# A nanobody against the DnaA N-terminal domain-containing protein

The target is the DnaA N-terminal domain-containing protein from Actinomycetota, and the binder is a nanobody.

Target sequence: MDIVAIRSQWVSILDRLERKDHIAWLAFFDARLVSIDRNTLSLDYSDSQKFATSHQFTASRQKHTALLEEAIFEVLGTKLTIAQDS

Starting nanobody sequence: QVQLQESGGGLVQAGGSLRLSCAASGSISSLIFMGWYRQAPGKQREFVAISLGGKTYYAGSVKGRFTISRDNAKNTVYLQMNSLEPEDTAVYYCNVGNPEPSYWGQGTQVTVSA

In silico complex, binder last:
């Protein structure tokens, strides 16, 4: 799986994510697609993250990431892991 | 490479309207992400309005007052801002991409006086 394949389906993935959880969608809709290595997808979402600051608990971030991984699998049939970018 | 230039900002009284324009240096017809963000002094940049894959989304604080649109023939993205409030004072930035945002404008200042 390469980044070009992810990019070509990204709108479909985000649409699936929004239907699962609107707050999860808010966390990722404007993320930049950086790279993929060994089924780990790296995102950069530093541009605008803070719409739901009152909802940013560690468990919520883990849930939102898991939902994105589910949406990716449902659209692409591939199990990808989202890298934690610090 | 797409270059973006915002215009249409300025000073306006509360309750007034402005239309921001974001002119692109190349064709935008294949771009599926178009967005407006804003940043007030001392605050983080926040999403205002986006168009993504034919759907539009608005921040709760501007919903019903702001409208994003585009004109592909002019390669321009617009933000119509109505019923402006002092809290809307910020530098407004346009961005576009396919599918993720990749190009940002330099920003235009909007100031809403009480």
């Amino acid at each position: 799986m390469d980044i070009v394949a992810i990019r070509s389906q990204w709108v479909s993935i985000l649409d699936r994510l929004e239907r699962k959880d609107h707050i999860a969608w808010l966390a990722f809709f404007d993320a930049r697609l950086v790279s993929i290595d060994r089924n780990t997808l790296s995102l950069d979402y530093s541009d605008s993250q803070k719409f739901a600051t009152s909802h940013q608990f560690t468990a919520s971030r883990q849930k939102h990431t898991a939902l994105l991984e589910e949406a990716i699998f449902e659209v692409l049939g591939t199990k990808l892991t989202i890298a934690q970018d610090s | 490479q797409v270059q973006l230039q915002e215009s249409g900002g300025g000073l306006v009284q509360a309750g007034g309207s402005l239309r921001l324009s974001c002119a692109a240096s190349g064709s935008i017809s294949s771009l599926i992400f178009m967005g407006w963000y804003r940043q007030a002094p001392g605050k983080q940049r926040e999403f205002v309005a986006i168009s993504l894959g034919g759907k539009t989304y608005y921040a709760g604080s501007v919903k019903g007052r702001f409208t994003i649109s585009r004109d592909n023939a002019k390669n321009t993205v617009y933000l119509q801002m109505n019923s402006l409030e002092p809290e809307d004072t910020a530098v407004y930035y346009c961005n576009v991409g396919n599918p993720e945002p990749s190009y940002w404008g330099q920003g235009t200042q909007v100031t809403v006086s009480a």

No measured binding data enter this document: every structure and every effect described here is computed. Residues are numbered sequentially along each chain, not by an antibody numbering scheme.

## The CDR3 tip

Q: P99 and S102 both sit in the binder's CDR3. What happens with P99S/S102A?

A: This design is far less likely to bind, by the model, so the parent sequence stays as it is. P99 packs on the target's R7 and W10, while S102 only grazes R32. With both mutations, the model no longer settles on a reliable placement. Serine is smaller and more polar than proline, so it may cover W10 less well, but the pair is not separated.

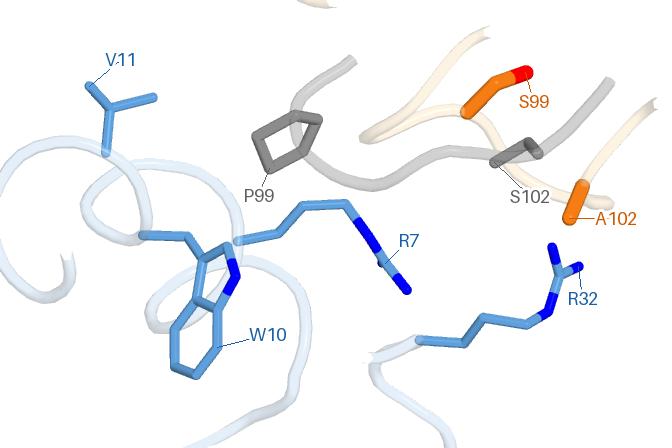
Close-up of P99S/S102A laid onto the earlier design's pose, with the old side chains gray, the new ones orange and target residues R7, W10, V11 and R32 blue. Here and below, any dashes link polar atoms that lie close in one sampled model; the text follows the consensus of the predictions, so the two can differ.

Q: What if the acid moves one place along CDR3, as P99E/E100Q?

A: The design is predicted to bind worse, and the parent sequence is kept. In the parent, E100 forms a salt bridge with the target's R7 and also packs on R32 and L33. Q100 has no charge to offer R7, which may be why the modelled placement becomes uncertain. E99 brings a negative charge nearby, but evidently does not make up for the change.

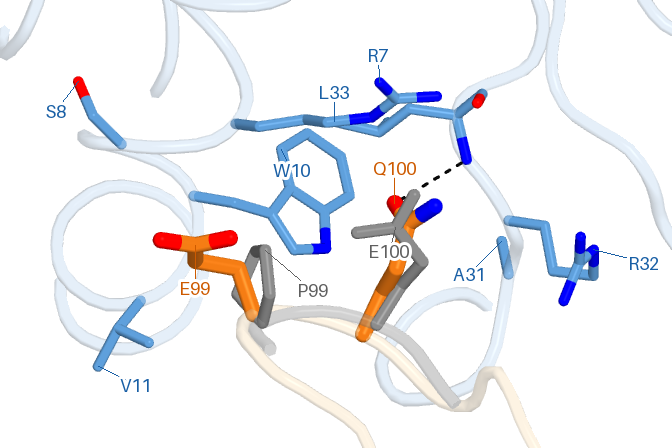
Close-up of P99E/E100Q with target residues R7, W10, R32 and L33 among those drawn.

## The CDR2 face

Q: I50 and L52 lie in CDR2. How does the design fare with I50E/L52M?

A: The modelled interface deteriorates badly, and the parent sequence stands. I50 packs on the target's W25 and F29, and L52 lightly touches V11, L14 and F29. The model finds no dependable pose for the double mutant. A charged glutamate is probably a poor match for the aromatic surface that isoleucine covers; the share owed to L52M is unknown.

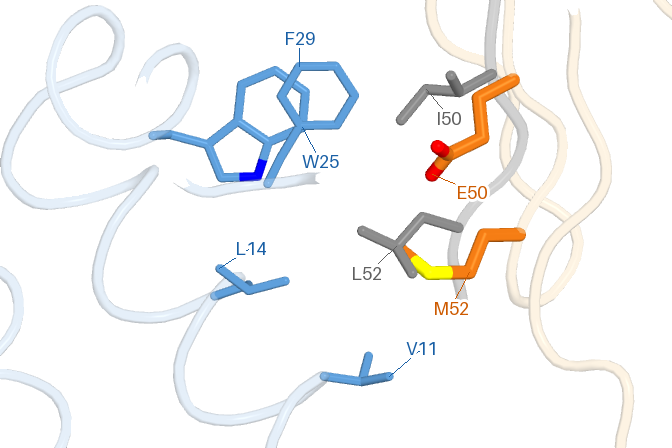
Close-up of I50E/L52M laid onto the earlier design's pose, with target residues V11, L14, W25 and F29.

Q: Further along CDR2 is Y57, and S102 is in CDR3. What does Y57R/S102D do?

A: It is expected to enhance affinity, and both mutations pass into the parent sequence. Y57 makes a hydrogen bond to the target's E18 and packs on E18 and W25. R57 keeps the W25 contact and forms a salt bridge with E18. D102 gains a salt bridge with R32, which S102 only brushed. Pairing opposite charges is a plausible reason for the gain, though the mutations are not tested apart.

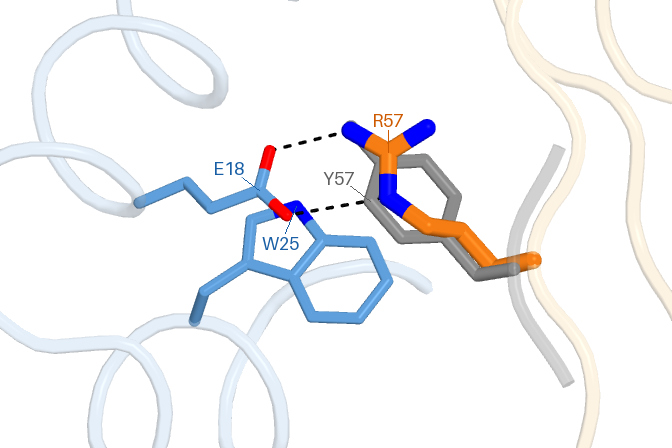
Close-up of Y57R with target residues E18 and W25.

## Where the loops meet F29 and D30

Q: G53 is in CDR2 and P101 in CDR3. What follows from G53A/P101V?

A: The design is predicted to bind worse, so neither mutation is kept. A53 packs on the target's V11, which G53 merely touched. V101 loses the packing of P101 on D30 and its backbone hydrogen bond to R32. P99 gains contact with L33, but F33 in CDR1 lets go of F29 and D30. Losing that aromatic contact may outweigh the gains.

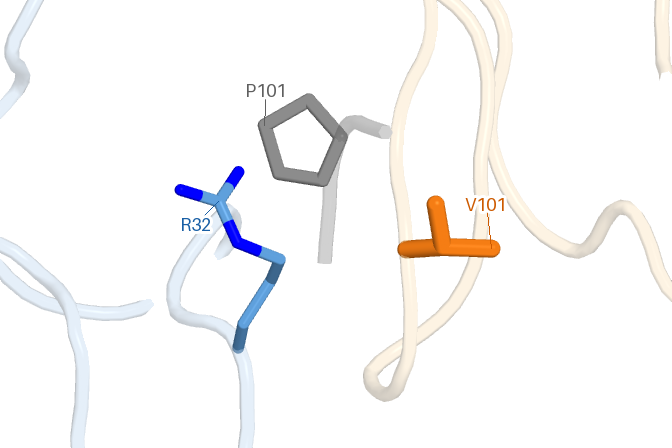
Close-up of P101V near target residue R32, with the old binder laid onto the new pose.

Q: F33 is in CDR1, and D102 is now the CDR3 residue in the parent. What about F33Y/D102N?

A: The modelled interface deteriorates, and the parent sequence is unchanged. Y33 still packs on the target's F29 and D30, as F33 does. N102 is neutral and gives up the salt bridge with R32, keeping only a light touch. Tyrosine's added polar group may suit the contact with F29 less well, but the contacts cannot say which mutation matters more.

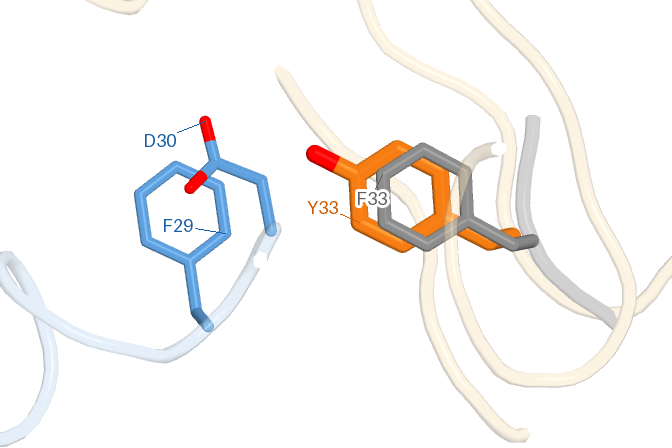
Close-up of F33Y with target residues F29 and D30.

Q: Two CDR2 positions change to larger aromatics in L52F/R57W. What is the effect?

A: This is predicted to destabilize the complex strongly, and the parent sequence remains. L52 packs on the target's V11, while R57 holds its salt bridge with E18 and packs on W25. Neither replacement has a trustworthy modelled position. Tryptophan cannot replace arginine's charge opposite E18, a likely part of the problem, and the bulk of F52 may add to it.

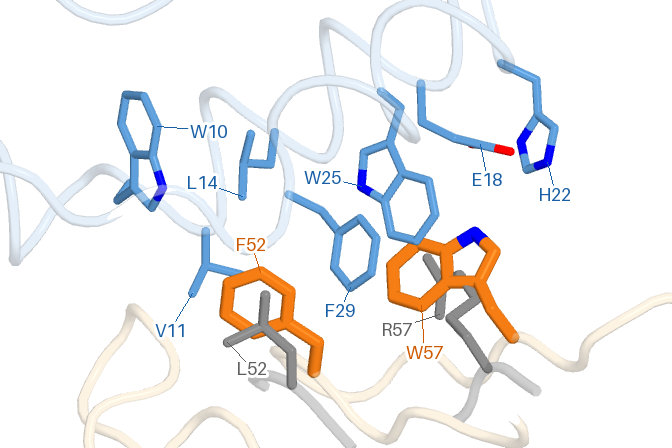
Close-up of L52F/R57W with target residues V11, E18, W25 and F29 among those drawn.

Q: How does the design respond to F33Y/I50V, one mutation in CDR1 and one in CDR2?

A: It is far less likely to bind, by the model, and is set aside. F33 packs on the target's F29 and D30; I50 packs on W25 and F29. The double mutant has no pose firm enough to read contacts from. Again, a more polar ring at 33 may be less suited to F29, but the effect of the smaller V50 cannot be told apart.

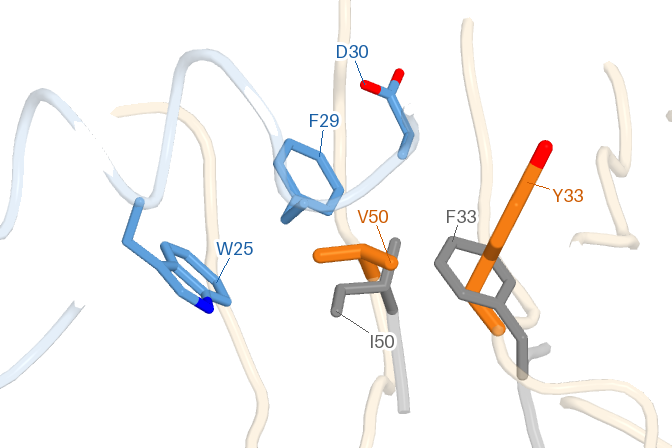
Close-up of F33Y/I50V with target residues W25, F29 and D30.

Q: Does I50V fare differently beside a CDR3 mutation, as I50V/N95H?

A: The modelled interface deteriorates greatly, so the parent sequence keeps I50 and N95. I50 packs on the target's W25 and F29, whereas N95 has no lasting contact with the target. The variant's placement is too uncertain to interpret, and the parent's contacts alone do not explain so large a loss.

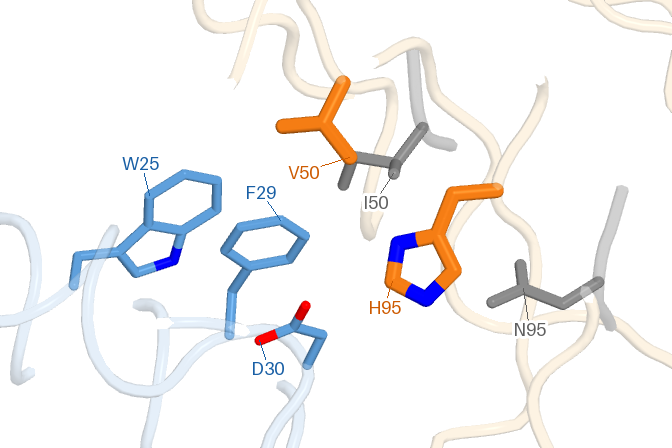
Close-up of I50V/N95H with target residues W25, F29 and D30.

Q: What if I50V is joined instead by a CDR3 mutation at 102, as I50V/D102N?

A: The design is predicted to bind better, and V50 and N102 enter the parent sequence. V50 still packs on the target's F29 but drops the W25 contact of I50. N102 trades the salt bridge with R32 for a light touch. Both listed changes are losses, so the contacts do not explain the gain, and neither mutation can claim it.

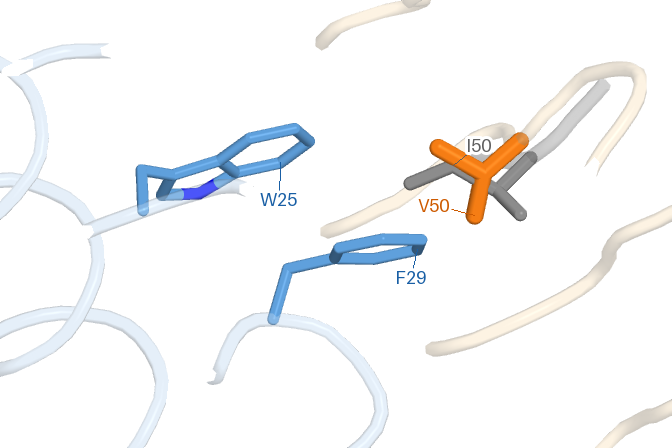
Close-up of I50V with target residues W25 and F29.

## CDR3 and CDR2 across the helices and strands

Q: N95I/P99D places a greasy residue and an acid in CDR3. How does it do?

A: It is expected to reduce affinity sharply, and the parent sequence is retained. D99 packs on the target's R7 and forms a salt bridge with it, but gives up P99's contact with W10. Meanwhile, E100 loses its own salt bridge with R7. The new acid may therefore replace an existing charge pair rather than add one. I95 only grazes D47.

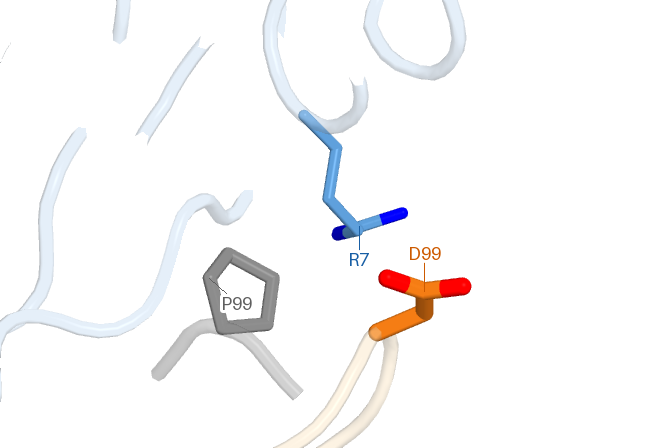
Close-up of P99D near target residue R7, with the old binder laid onto the new pose.

Q: Both CDR2 mutations in V50I/L52F add bulk. What does the model make of them?

A: The complex is predicted to be strongly destabilized, so V50 and L52 stay. I50 packs on the target's W25 as well as F29. F52 packs on V11 and L14 but loses the light touches that L52 makes on W25 and F29. The larger ring may fit this shared surface poorly, even though some contacts grow.

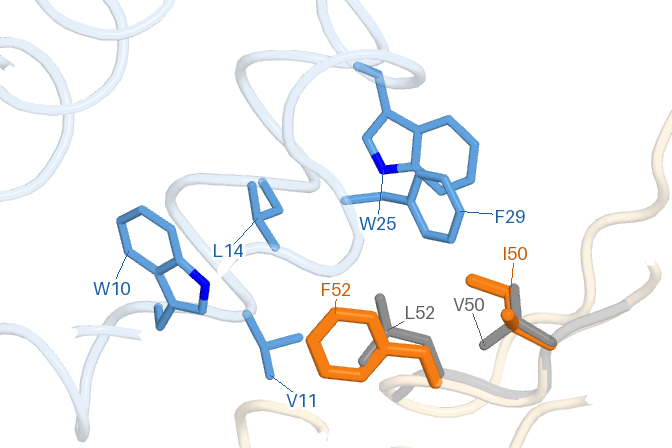
Close-up of V50I/L52F with target residues V11, L14, W25 and F29 among those drawn.

Q: What comes of I32L in CDR1 together with G53M in CDR2?

A: The design is far less likely to bind, by the model, and the parent sequence holds. The pose shifts. L32 touches the target's F51 instead of V11, M53 packs on S48 and F51, and K55 loses its salt bridge with D15. M53 is much bulkier than glycine and may favor this different placement, but I32L could contribute too.

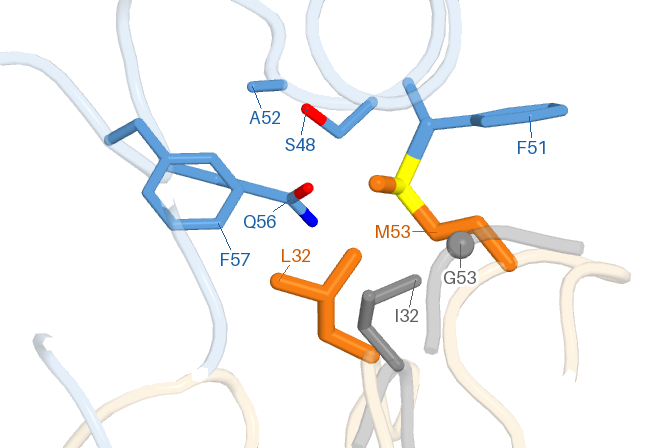
Close-up of I32L/G53M with target residues S48 and F51 among those drawn, the old binder laid onto the new pose.

Q: Two CDR3 prolines are replaced in P99S/P101Q. Which way does the prediction go?

A: It hardly moves: the design is predicted to bind about as well as the parent sequence, which is kept. S99 still packs on the target's W10 and gains contact with L33, including a backbone-to-backbone hydrogen bond, but leaves R7. Q101 loses P101's packing on D30 and its backbone hydrogen bond to R32. The pose shifts, and L52 packs on W25 and F29, so gains and losses may roughly cancel.

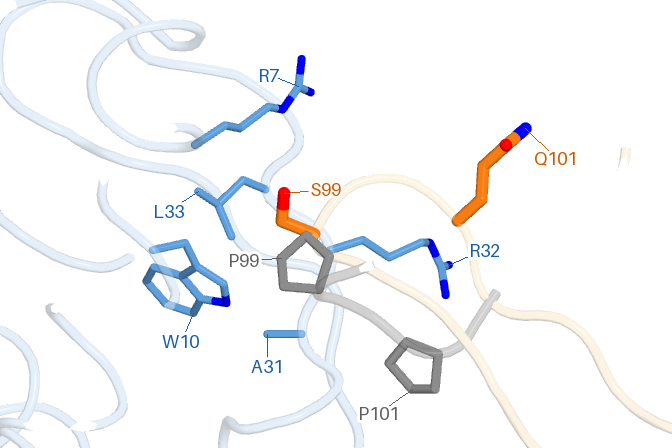
Close-up of P99S/P101Q with target residues R7, W10, R32 and L33 among those drawn, the old binder laid onto the new pose.

Q: What does I32T/E100P do to the CDR1 and CDR3 contacts?

A: The modelled interface deteriorates severely, and both mutations are dropped. T32 touches the target's V11 as lightly as I32 does. P100 still packs on R32 but loses the salt bridge with R7 and the hydrogen bond from E100's side chain to the backbone of L33. Loss of the negative charge opposite R7 is a likely contributor.

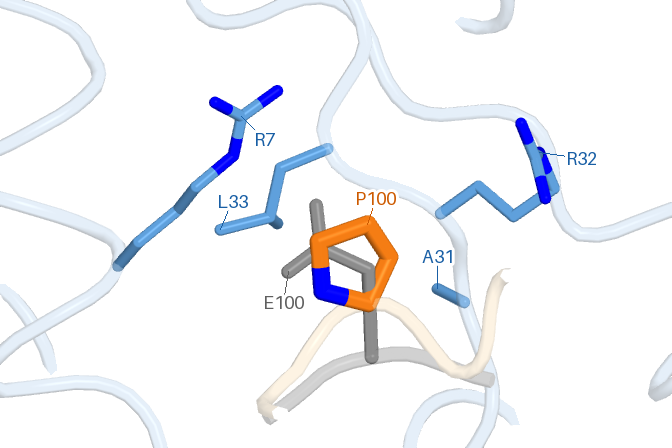
Close-up of E100P with target residues R7, R32 and L33 among those drawn.

Q: G53A returns, now with a smaller residue at 101: G53A/P101G. What is the result?

A: This design is more likely to bind, by the model, and A53 and G101 join the parent sequence. A53 touches the target's V11 much as G53 did, while G101 loses P101's contact with D30 and backbone hydrogen bond to R32. The pose shifts: I32 packs on V11, and framework residues R45 and F47 gain hydrogen bonds to Q49. These wider contacts may compensate for the losses, but the two mutations are not separated.

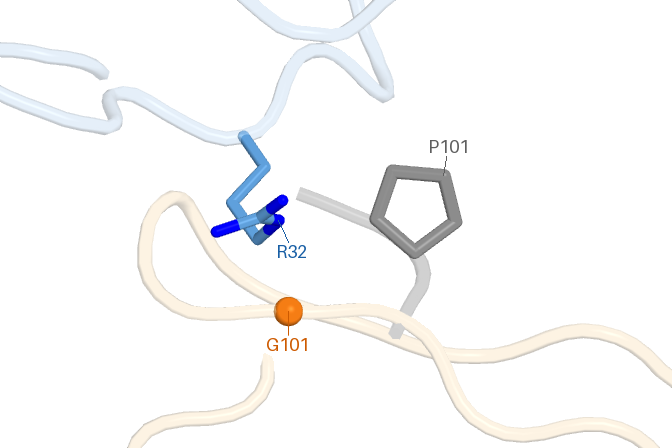
Close-up of P101G near target residue R32, with the old binder laid onto the new pose.

Q: K55 is in CDR2 and N102 in CDR3. What does K55L/N102S change?

A: It is predicted to stabilize the complex, and both mutations are carried forward. L55 gives up K55's salt bridge with the target's D15, keeps packing on E18 and adds W25. S102 loses the hydrogen bond from N102's side chain to the backbone of D30 and has no lasting contact. Nonpolar leucine is a natural partner for W25, a plausible source of the gain.

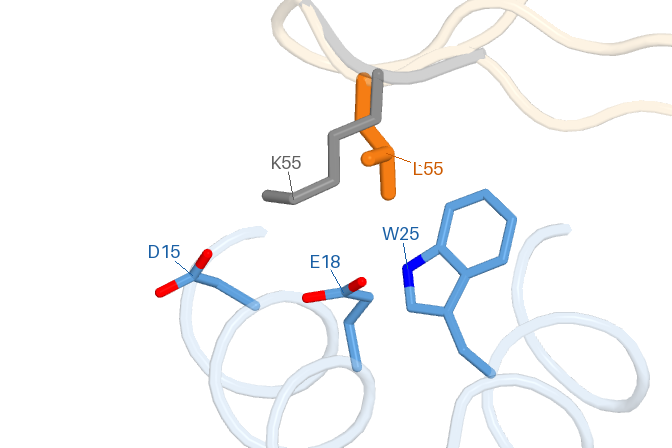
Close-up of K55L with target residues D15, E18 and W25.

This last design is the best overall, and is predicted to bind far better than the starting nanobody. It differs by I50V, G53A, K55L, Y57R and P101G; position 102 is back to its original serine.

Final nanobody sequence: QVQLQESGGGLVQAGGSLRLSCAASGSISSLIFMGWYRQAPGKQREFVAVSLAGLTRYAGSVKGRFTISRDNAKNTVYLQMNSLEPEDTAVYYCNVGNPEGSYWGQGTQVTVSA

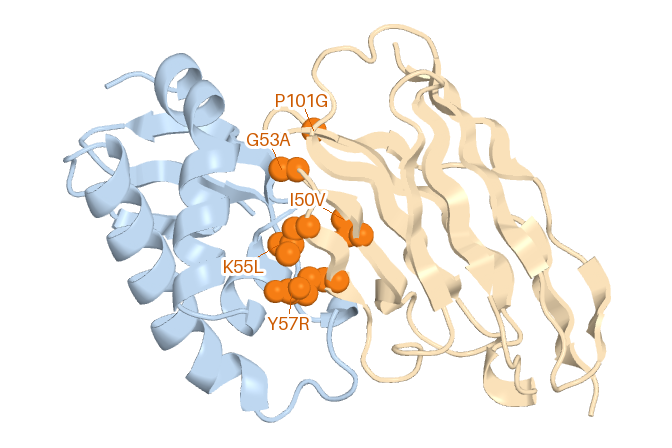
The whole final complex, with the target pale blue, the binder pale orange and the side chains that differ from the start shown as orange spheres.

## What this target wants from a binder

The predictions favor a nonpolar CDR2 face against the target's W25 and F29. Leucine at 52 is the safest choice: methionine and phenylalanine both accompany large predicted losses, though always with a partner mutation. Valine at 50 is in the best design, yet fails beside other mutations, so its value depends on context. Leucine at 55 adds contact with W25, and arginine at 57 pairs with E18.

In CDR1, the model favors F33 against F29 and D30; both designs with tyrosine there do worse. In CDR3, it favors E100 opposite R7, since neither glutamine nor proline preserves that charge pair. P99 covers R7 and W10. Acids there accompany losses, while serine ranges from much worse to neutral, depending on its partner.

Position 101 appears to favor small glycine over valine, but the evidence is paired. Position 102 is no clear anchor: aspartate, asparagine and serine each appear in an improved design. At 53, alanine is tolerated in the best design, while bulky methionine accompanies a large loss. The predictions advise against placing charge on the W25 and F29 surface, crowding CDR2, or removing the acid that faces R7.